Scientist: The target is the Type ISP restriction-modification enzyme LLaBIII C-terminal specificity domain-containing protein.

Target sequence: MSAATALFYHSLAVLHAPAYRTANAGALRQDWPRIPLPATRAALLASAELGQQVAALLDSERPVAGVSSGELRSELRPIAILSVVGGGQINPDAGDLDLTVGWGYAGRGGITMPAKGRVVERAVSDAEHCPELGLNPGGATLDIYLNDKVYWRNVPPVVWAYTIGGYQVLKKWLSYRERTLLGRGLSVAEAREVQAIARRIAALLLMGAQLDTNYQAVAAETYPQ

Starting minibinder: MLDLEEFFKIMEILAKIAKNNPEFLKSLYKKGLKVLKAFGIAQGEEELEKAEKRLREIFEKYS

In silico complex, binder last:
Amino acid sequence: MSAATALFYHSLAVLHAPAYRTANAGALRQDWPRIPLPATRAALLASAELGQQVAALLDSERPVAGVSSGELRSELRPIAILSVVGGGQINPDAGDLDLTVGWGYAGRGGITMPAKGRVVERAVSDAEHCPELGLNPGGATLDIYLNDKVYWRNVPPVVWAYTIGGYQVLKKWLSYRERTLLGRGLSVAEAREVQAIARRIAALLLMGAQLDTNYQAVAAETYPQ
Amino acid sequence: MLDLEEFFKIMEILAKIAKNNPEFLKSLYKKGLKVLKAFGIAQGEEELEKAEKRLREIFEKYS
């Protein structure tokens, strides 16, 4: 791995460390003083390995074992389960995968404008508990509706709130695919893609402790006397 | 979350480090572009197009 490539992945790992976000939120600088430089090549490569995992999760075209391929990690299994109100089967030919609850509309100039959709808060069930994702006994999770019949059950609020460049990832994905914009309902593959994105975001957030340990170790090694 | 302003500043620093190495610049640009398209946030969006243009301009500056 070249030094430039290792620095790219190291930077990506630090950018996603919760402790880095807390300490450095909103800072605008012309140079690179906020990303600590590892004191050794071994520390750089260890950090870059975490950054490669972050990059793989961000890239929806890249399979990630236990997250998007293979046997799912147990903590991810209950996330964003495609479900029917009252139970039963999903029939796409009956419009069951149509997005009709106001996820998006055509704005001025044909630019897609995100809207509120239908997000329903409910109590976390026993099977959904995951303290690392904020899913605790007595707490709340979100059900995200396609229409009056079909929803993705258990999208953790921290997953729903995840943003890139100020835009909520899941909400933005849905905003392009309102039935009146798309001209059709979702395919089965598209409905499963929402689940995959939610699980990738969850896996990224679950790396938080590892990313913080790395960030703190690199930061400690950049303060020689 | 991913703060794109911080991301762009980091990309510019990395492009400067890779200055005069076309192979590294091309590799870093492709990696940066993948991040901008994270989770299949695709296509046609004016804000995404501006972000891609900004990344291209950063890397052209050091080519």
């Amino acid at each position: 791995m070249s030094a430039a490539t290792a620095l790219f992945y190291h930077s990506l790992a630090v950018l996603h460390a919760p402790a880095y976000r807390t300490a450095n939120a909103g800072a605008l600088r012309q140079d690179w003083p906020r990303i600590p430089l590892p004191a050794t090549r071994a520390a750089l490569l260890a950090s870059a390995e975490l950054g490669q995992q972050v990059a793989a999760l961000l890239d929806s075209e890249r399979p990630v074992a236990g997250v998007s391929s293979g046997e799912l990690r147990s903590e991810l299994r209950p996330i964003a389960i495609l479900s029917v109100v009252g139970g039963g089967q999903i029939n796409p030919d009956a419009g069951d995968l149509d997005l009709t609850v106001g996820w998006g509309y055509a704005g001025r100039g044909g630019i897609t404008m995100p809207a509120k959709g239908r997000v329903v808060e409910r109590a976390v069930s026993d099977a959904e508990h995951c303290p690392e994702l904020g899913l605790n006994p007595g707490g709340a999770t979100l059900d995200i509706y396609l229409n009056d019949k079909v929803y993705w059950r258990n999208v953790p609020p921290v997953v729903w709130a995840y943003t890139i460049g100020g835009y909520q990832v899941l909400k933005k994905w849905l905003s392009y695919r309102e039935r009146t914009l798309l001209g059709r309902g979702l395919s089965v593959a598209e409905a499963r893609e929402v689940q995959a994105i939610a699980r990738r975001i969850a896996a990224l957030l679950l790396m938080g402790a590892q990313l913080d340990t790395n960030y703190q170790a690199v930061a400690a090694e950049t303060y020689p006397q | 979350m991913l703060d794109l302003e911080e991301f762009f500043k980091i990309m510019e620093i990395l492009a400067k480090i890779a200055k005069n190495n076309p192979e590294f610049l091309k590799s870093l640009y492709k990696k940066g572009l993948k991040v901008l398209k994270a989770f299949g946030i695709a296509q046609g969006e004016e804000e995404l197009e501006k972000a891609e243009k900004r990344l291209r301009e950063i890397f052209e500056k050091y080519s």

Colleague: All the structures and outcomes here are computed predictions, untested by experiment.

Scientist: True or false: V35S in the binder strengthens predicted binding.

Colleague: False; it gets far weaker. V35 rests against target L12, and the serine variant cannot be placed reliably. A small polar side chain probably suits that hydrophobic contact poorly.

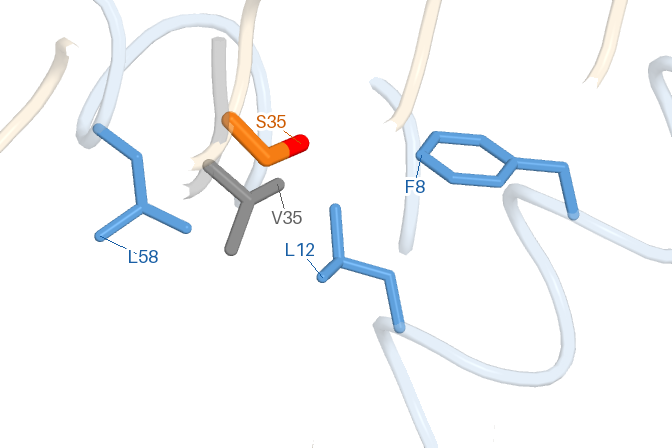
V35S near target F8, L12 and L58, with the old side chain gray, the new one orange and target residues blue. Here and below, any dashes link polar atoms that lie close in one sampled model; the discussion ignores those that don't recur across predictions.

Scientist: Is the I13K, K31H, A38P, F39L variant predicted to bind more strongly or more weakly than the starting design?

Colleague: Far more weakly, with no dependable structure. Binder F39 had occupied a hydrophobic pocket including target L58, Y162 and I164. Leucine may underfill it, and proline may disrupt the binder's second helix, but the four substitutions cannot be separated.

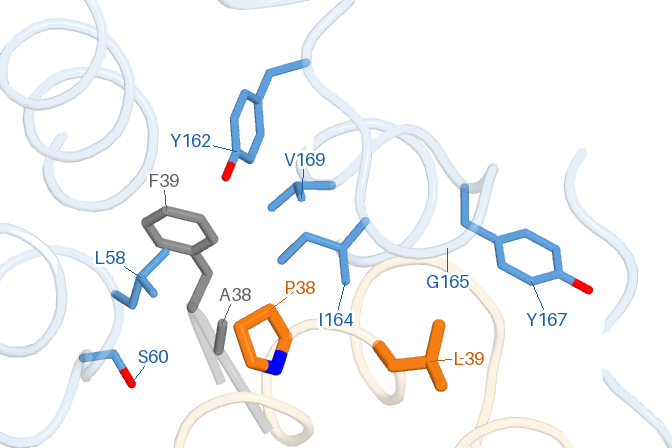
F39L and A38P, overlaid on the earlier pose, near target L58, Y162 and I164.

Scientist: Do M1G and I13D together bring a predicted gain in affinity?

Colleague: Yes, and this becomes the incumbent. Binder position 1 only grazes the target before and after, position 13 still meets target W32, and binder E6 loses its salt bridge to target R21. These contacts don't explain the gain.

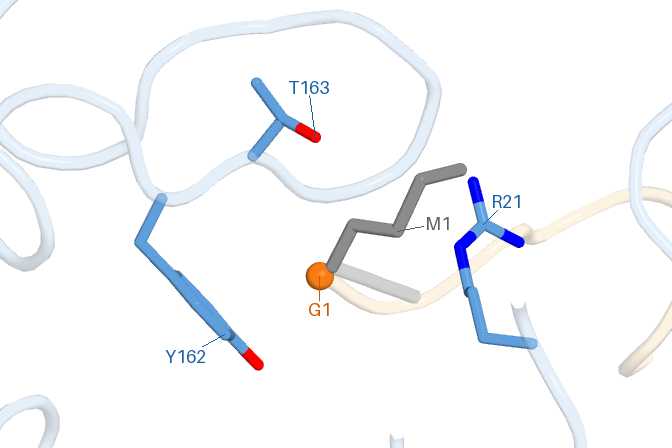
M1G beside target R21, Y162 and T163.

Scientist: True or false: S27E strengthens predicted binding.

Colleague: False; it is essentially unchanged. Serine only brushes target T5, whereas the longer glutamate hydrogen-bonds to target S2 and T5. Such bonds may merely replace ones to water. The incumbent stays.

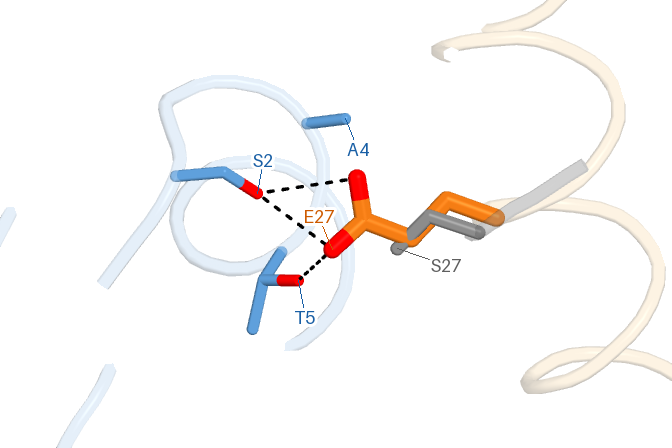
S27E beside target S2, A4 and T5.

Scientist: Is G1M, D13I, Y29I, E52K a stronger or weaker predicted binder than the incumbent?

Colleague: A much weaker one, with no reliable placement. It undoes both accepted substitutions and changes two binder residues lacking steady target contacts, so the interface offers no clear explanation.

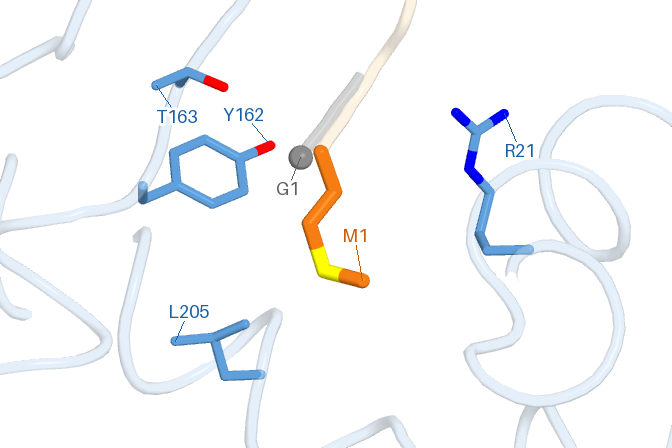
G1M near target R21, Y162 and T163.

Scientist: Is K9D with K34Y predicted to raise affinity?

Colleague: No, to reduce it sharply, and the pose becomes uncertain. Aspartate might have eased repulsion between binder K9 and target R34, but tyrosine cannot keep binder K34's salt bridge to target D59. Either substitution could be responsible.

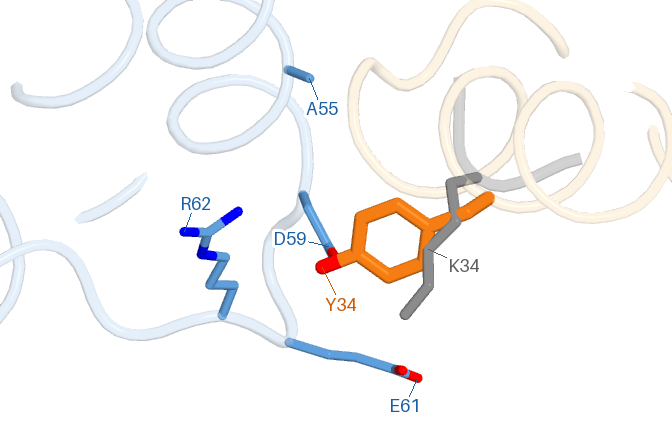
K34Y, overlaid on the earlier pose, near target D59 and E61.

Scientist: True or false: K34Q alone strengthens predicted binding.

Colleague: False; it gets far weaker. The salt bridge to target D59 becomes a neutral hydrogen bond, while binder L28 and F39 lose contact with target F8 and Y162, respectively. Positive charge seems valuable beside this acidic patch.

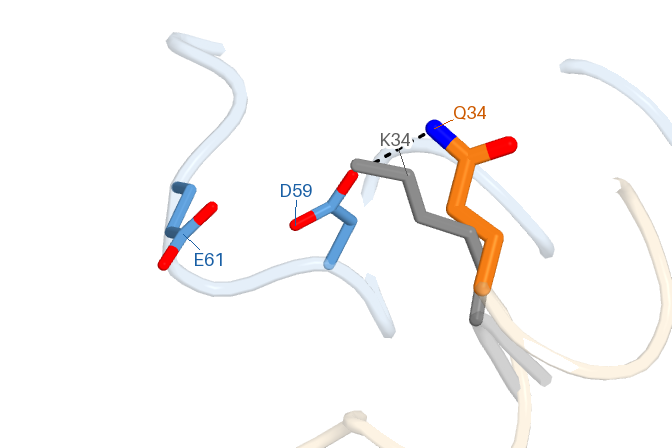
K34Q beside target D59 and E61.

Scientist: Does F24V make a stronger or weaker predicted binder?

Colleague: A stronger one, and the new incumbent. Valine gives up most of the ring's contact with target S2 and A4, but binder L2, F7 and I10 gain packing against target L15, F8 and S11, respectively. Less bulk may let the binder settle better.

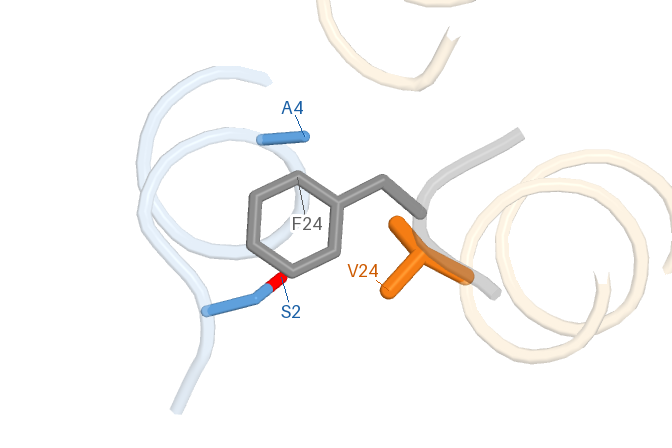
F24V beside target S2 and A4.

Scientist: Is I41L a predicted gain-of-affinity substitution?

Colleague: No, it reduces affinity. Isoleucine contacts target I164 and V169; leucine keeps only I164, which binder L4 no longer reaches. The different branching seems to fit less well in this pose.

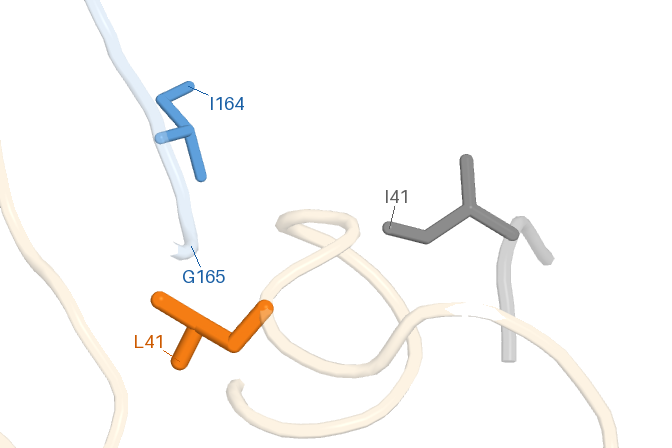
I41L near target I164 and G165, with the old binder overlaid on the new pose.

Scientist: True or false: E6D, A18I, F39R and G40P together strengthen predicted binding.

Colleague: False; it gets far weaker, and the binder shifts. Binder position 6 swaps its salt bridge from target R21 to R29, and R39 retains only target I164 from the phenylalanine's pocket. Charge plausibly suits that pocket badly, though it isn't isolated here.

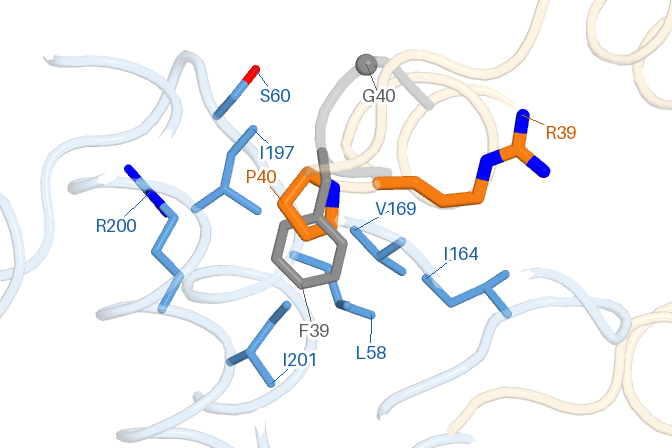
F39R and G40P near target L58, I164, V169 and I197.

Scientist: Is G1L, F7W, G44V, E47I predicted to be stronger or weaker than the incumbent?

Colleague: Far weaker, with no trustworthy structure. Isoleucine cannot reproduce binder E47's hydrogen bond to target Y167 or salt bridge to target K172. The other three substitutions add bulk and might crowd the interface.

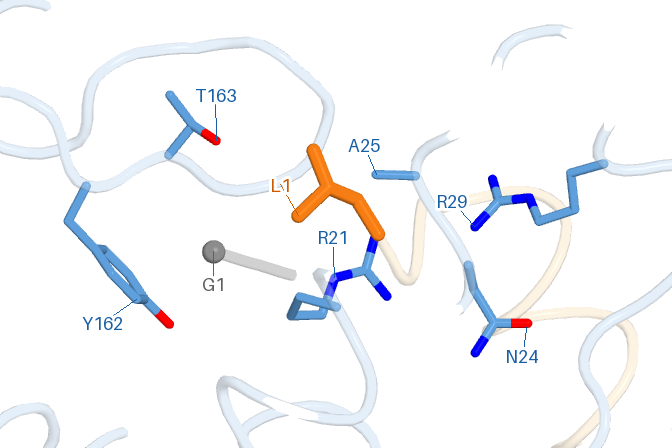
G1L, overlaid on the earlier pose, near target R21, Y162 and T163.

Scientist: Does I10V improve predicted affinity?

Colleague: No, it is about the same. The shorter valine loosens contact with target S11, L15 and I35, while binder D3 gains a salt bridge to target R29, perhaps compensating. The incumbent stays.

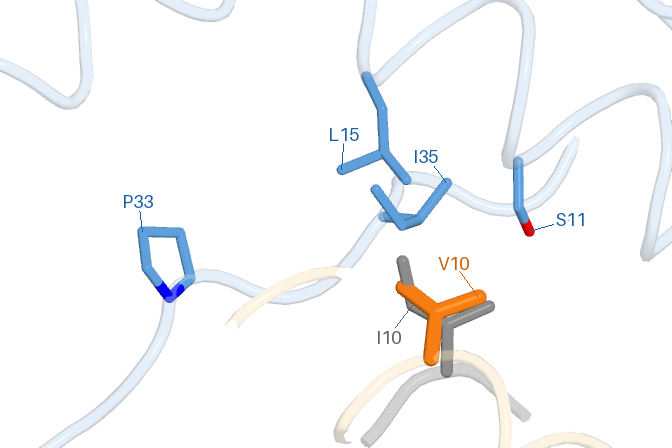
I10V among target S11, L15, P33 and I35.

Scientist: True or false: L2A, I10M, L28A and F39L together strengthen predicted binding.

Colleague: False; it gets far weaker, and no pose is convincing. Three hydrophobic contacts have their binder residue trimmed at once: L2 against target L15, L28 against target F8, and F39 in its pocket. Lost packing is a likely cause.

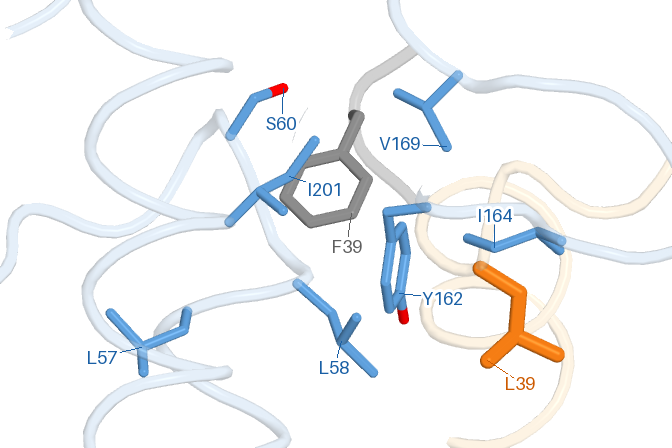
F39L, overlaid on the earlier pose, near target L58, Y162 and I164.

Scientist: Is F39H alone a stronger or weaker predicted binder?

Colleague: A far weaker one. Histidine contacts target S60 and I197, but loses the rest of the pocket and the backbone hydrogen bond to target L58. This isolates position 39, suggesting that a smaller, polar ring cannot stand in for phenylalanine.

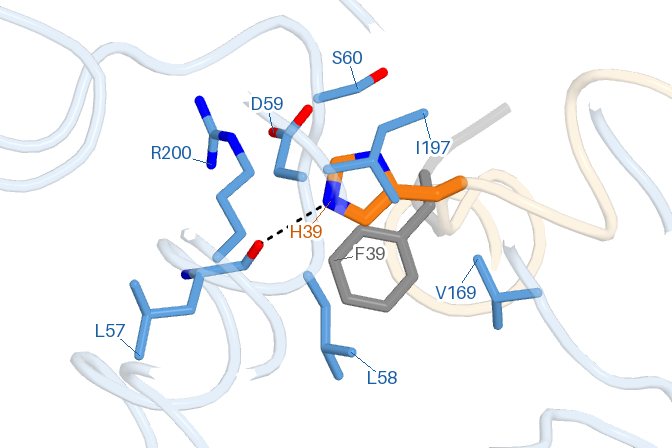
F39H near target L58, S60, V169 and I197.

Scientist: Do I10V, S27E, Y29E and I41L together raise predicted affinity?

Colleague: Yes, giving a new incumbent, although I10V and S27E were each neutral earlier and I41L was harmful. The pose shifts: binder E27 hydrogen-bonds to target S2, binder G1 takes over L2's backbone bond to target T163, and binder E6 meets target W32. Binder E29 has no steady target contact. The gain belongs to the combination.

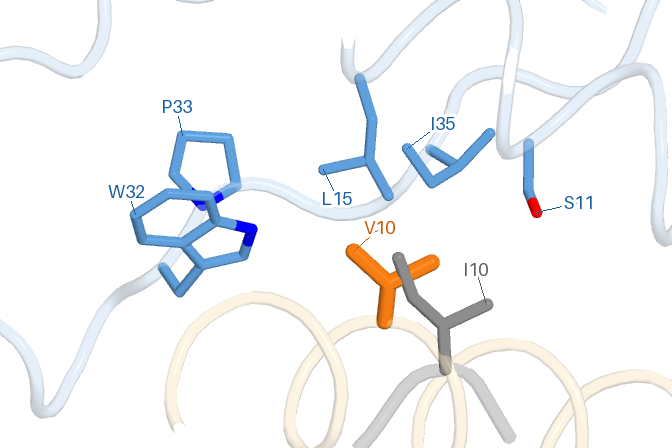
I10V among target S11, L15, W32 and I35.

Scientist: True or false: L2M strengthens predicted binding.

Colleague: False; it is essentially unchanged. Methionine, similarly hydrophobic, keeps the contacts with target L15 and H16 and the backbone bond to target G165. The incumbent retains leucine.

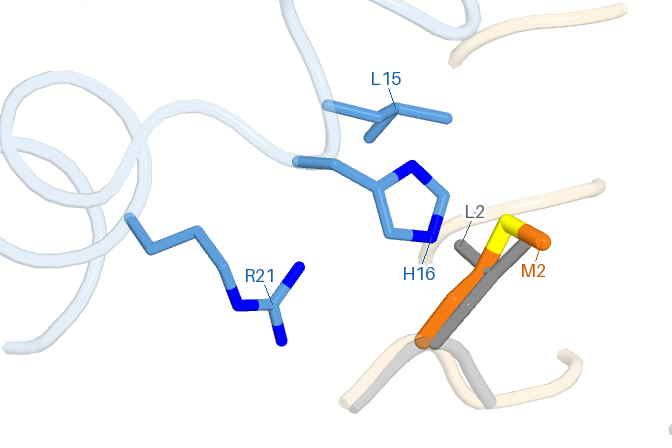
L2M beside target L15, H16 and R21.

Scientist: Is G32V with A38R a stronger or weaker predicted binder?

Colleague: A far weaker one, despite valine pressing against target F8 and arginine forming salt bridges with target D59 and E61. Binder G1, D3 and E6 lose their recently gained contacts, so the added bulk may disturb the overall fit.

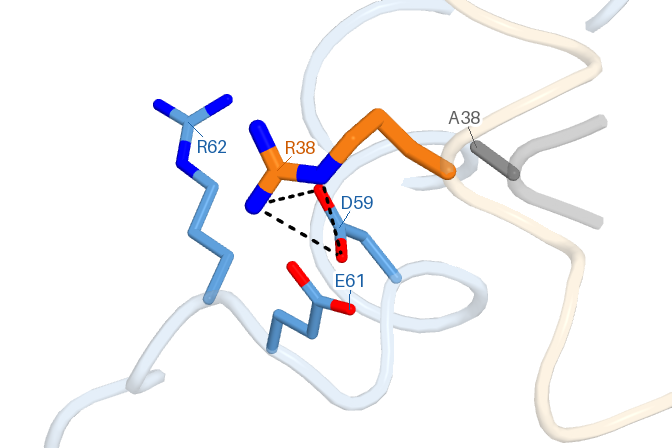
A38R beside target D59, E61 and R62.

Scientist: Which design comes out best overall?

Colleague: The incumbent, carrying M1G, I10V, I13D, F24V, S27E, Y29E and I41L. It is predicted to bind far better than the starting design, with a confidently modelled interface.

Final sequence: GLDLEEFFKVMEDLAKIAKNNPEVLKELEKKGLKVLKAFGLAQGEEELEKAEKRLREIFEKYS

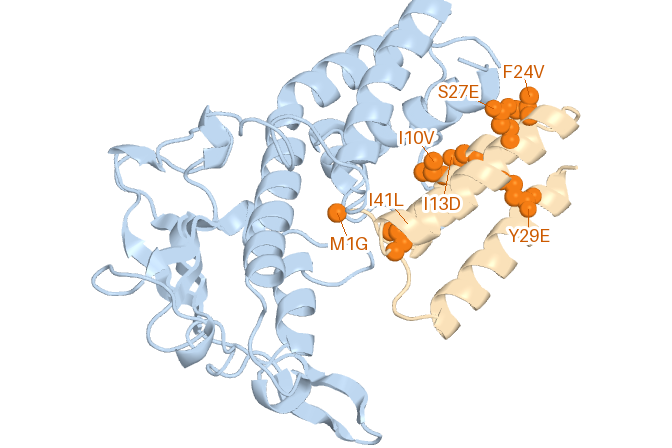
The final complex, with the target pale blue, the binder pale orange and side chains changed from the start as orange spheres.

Scientist: What does this target want from a binder?

Colleague: The predictions favor a hydrophobic center. Binder M11, L14, L28 and V35 gather around target F8, binder V10 meets target L15 and I35, and binder F39 finishes against target L12, A55 and L58. Position 2 accepts leucine or methionine, and position 24 prefers valine to phenylalanine.

At the edges, the binder's N-terminal backbone hydrogen-bonds to target T163 and G165, and binder E6 pairs with target R21. Lysine is favored at binder position 34, although its salt bridge to target D59 is absent from the final model.

The predictions argue against polar replacements at binder positions 35 and 39, neutralizing position 34, and enlarging 32 and 38 together. Extra hydrogen bonds or salt bridges don't guarantee a gain, and a substitution that costs something alone can still belong in a better combination.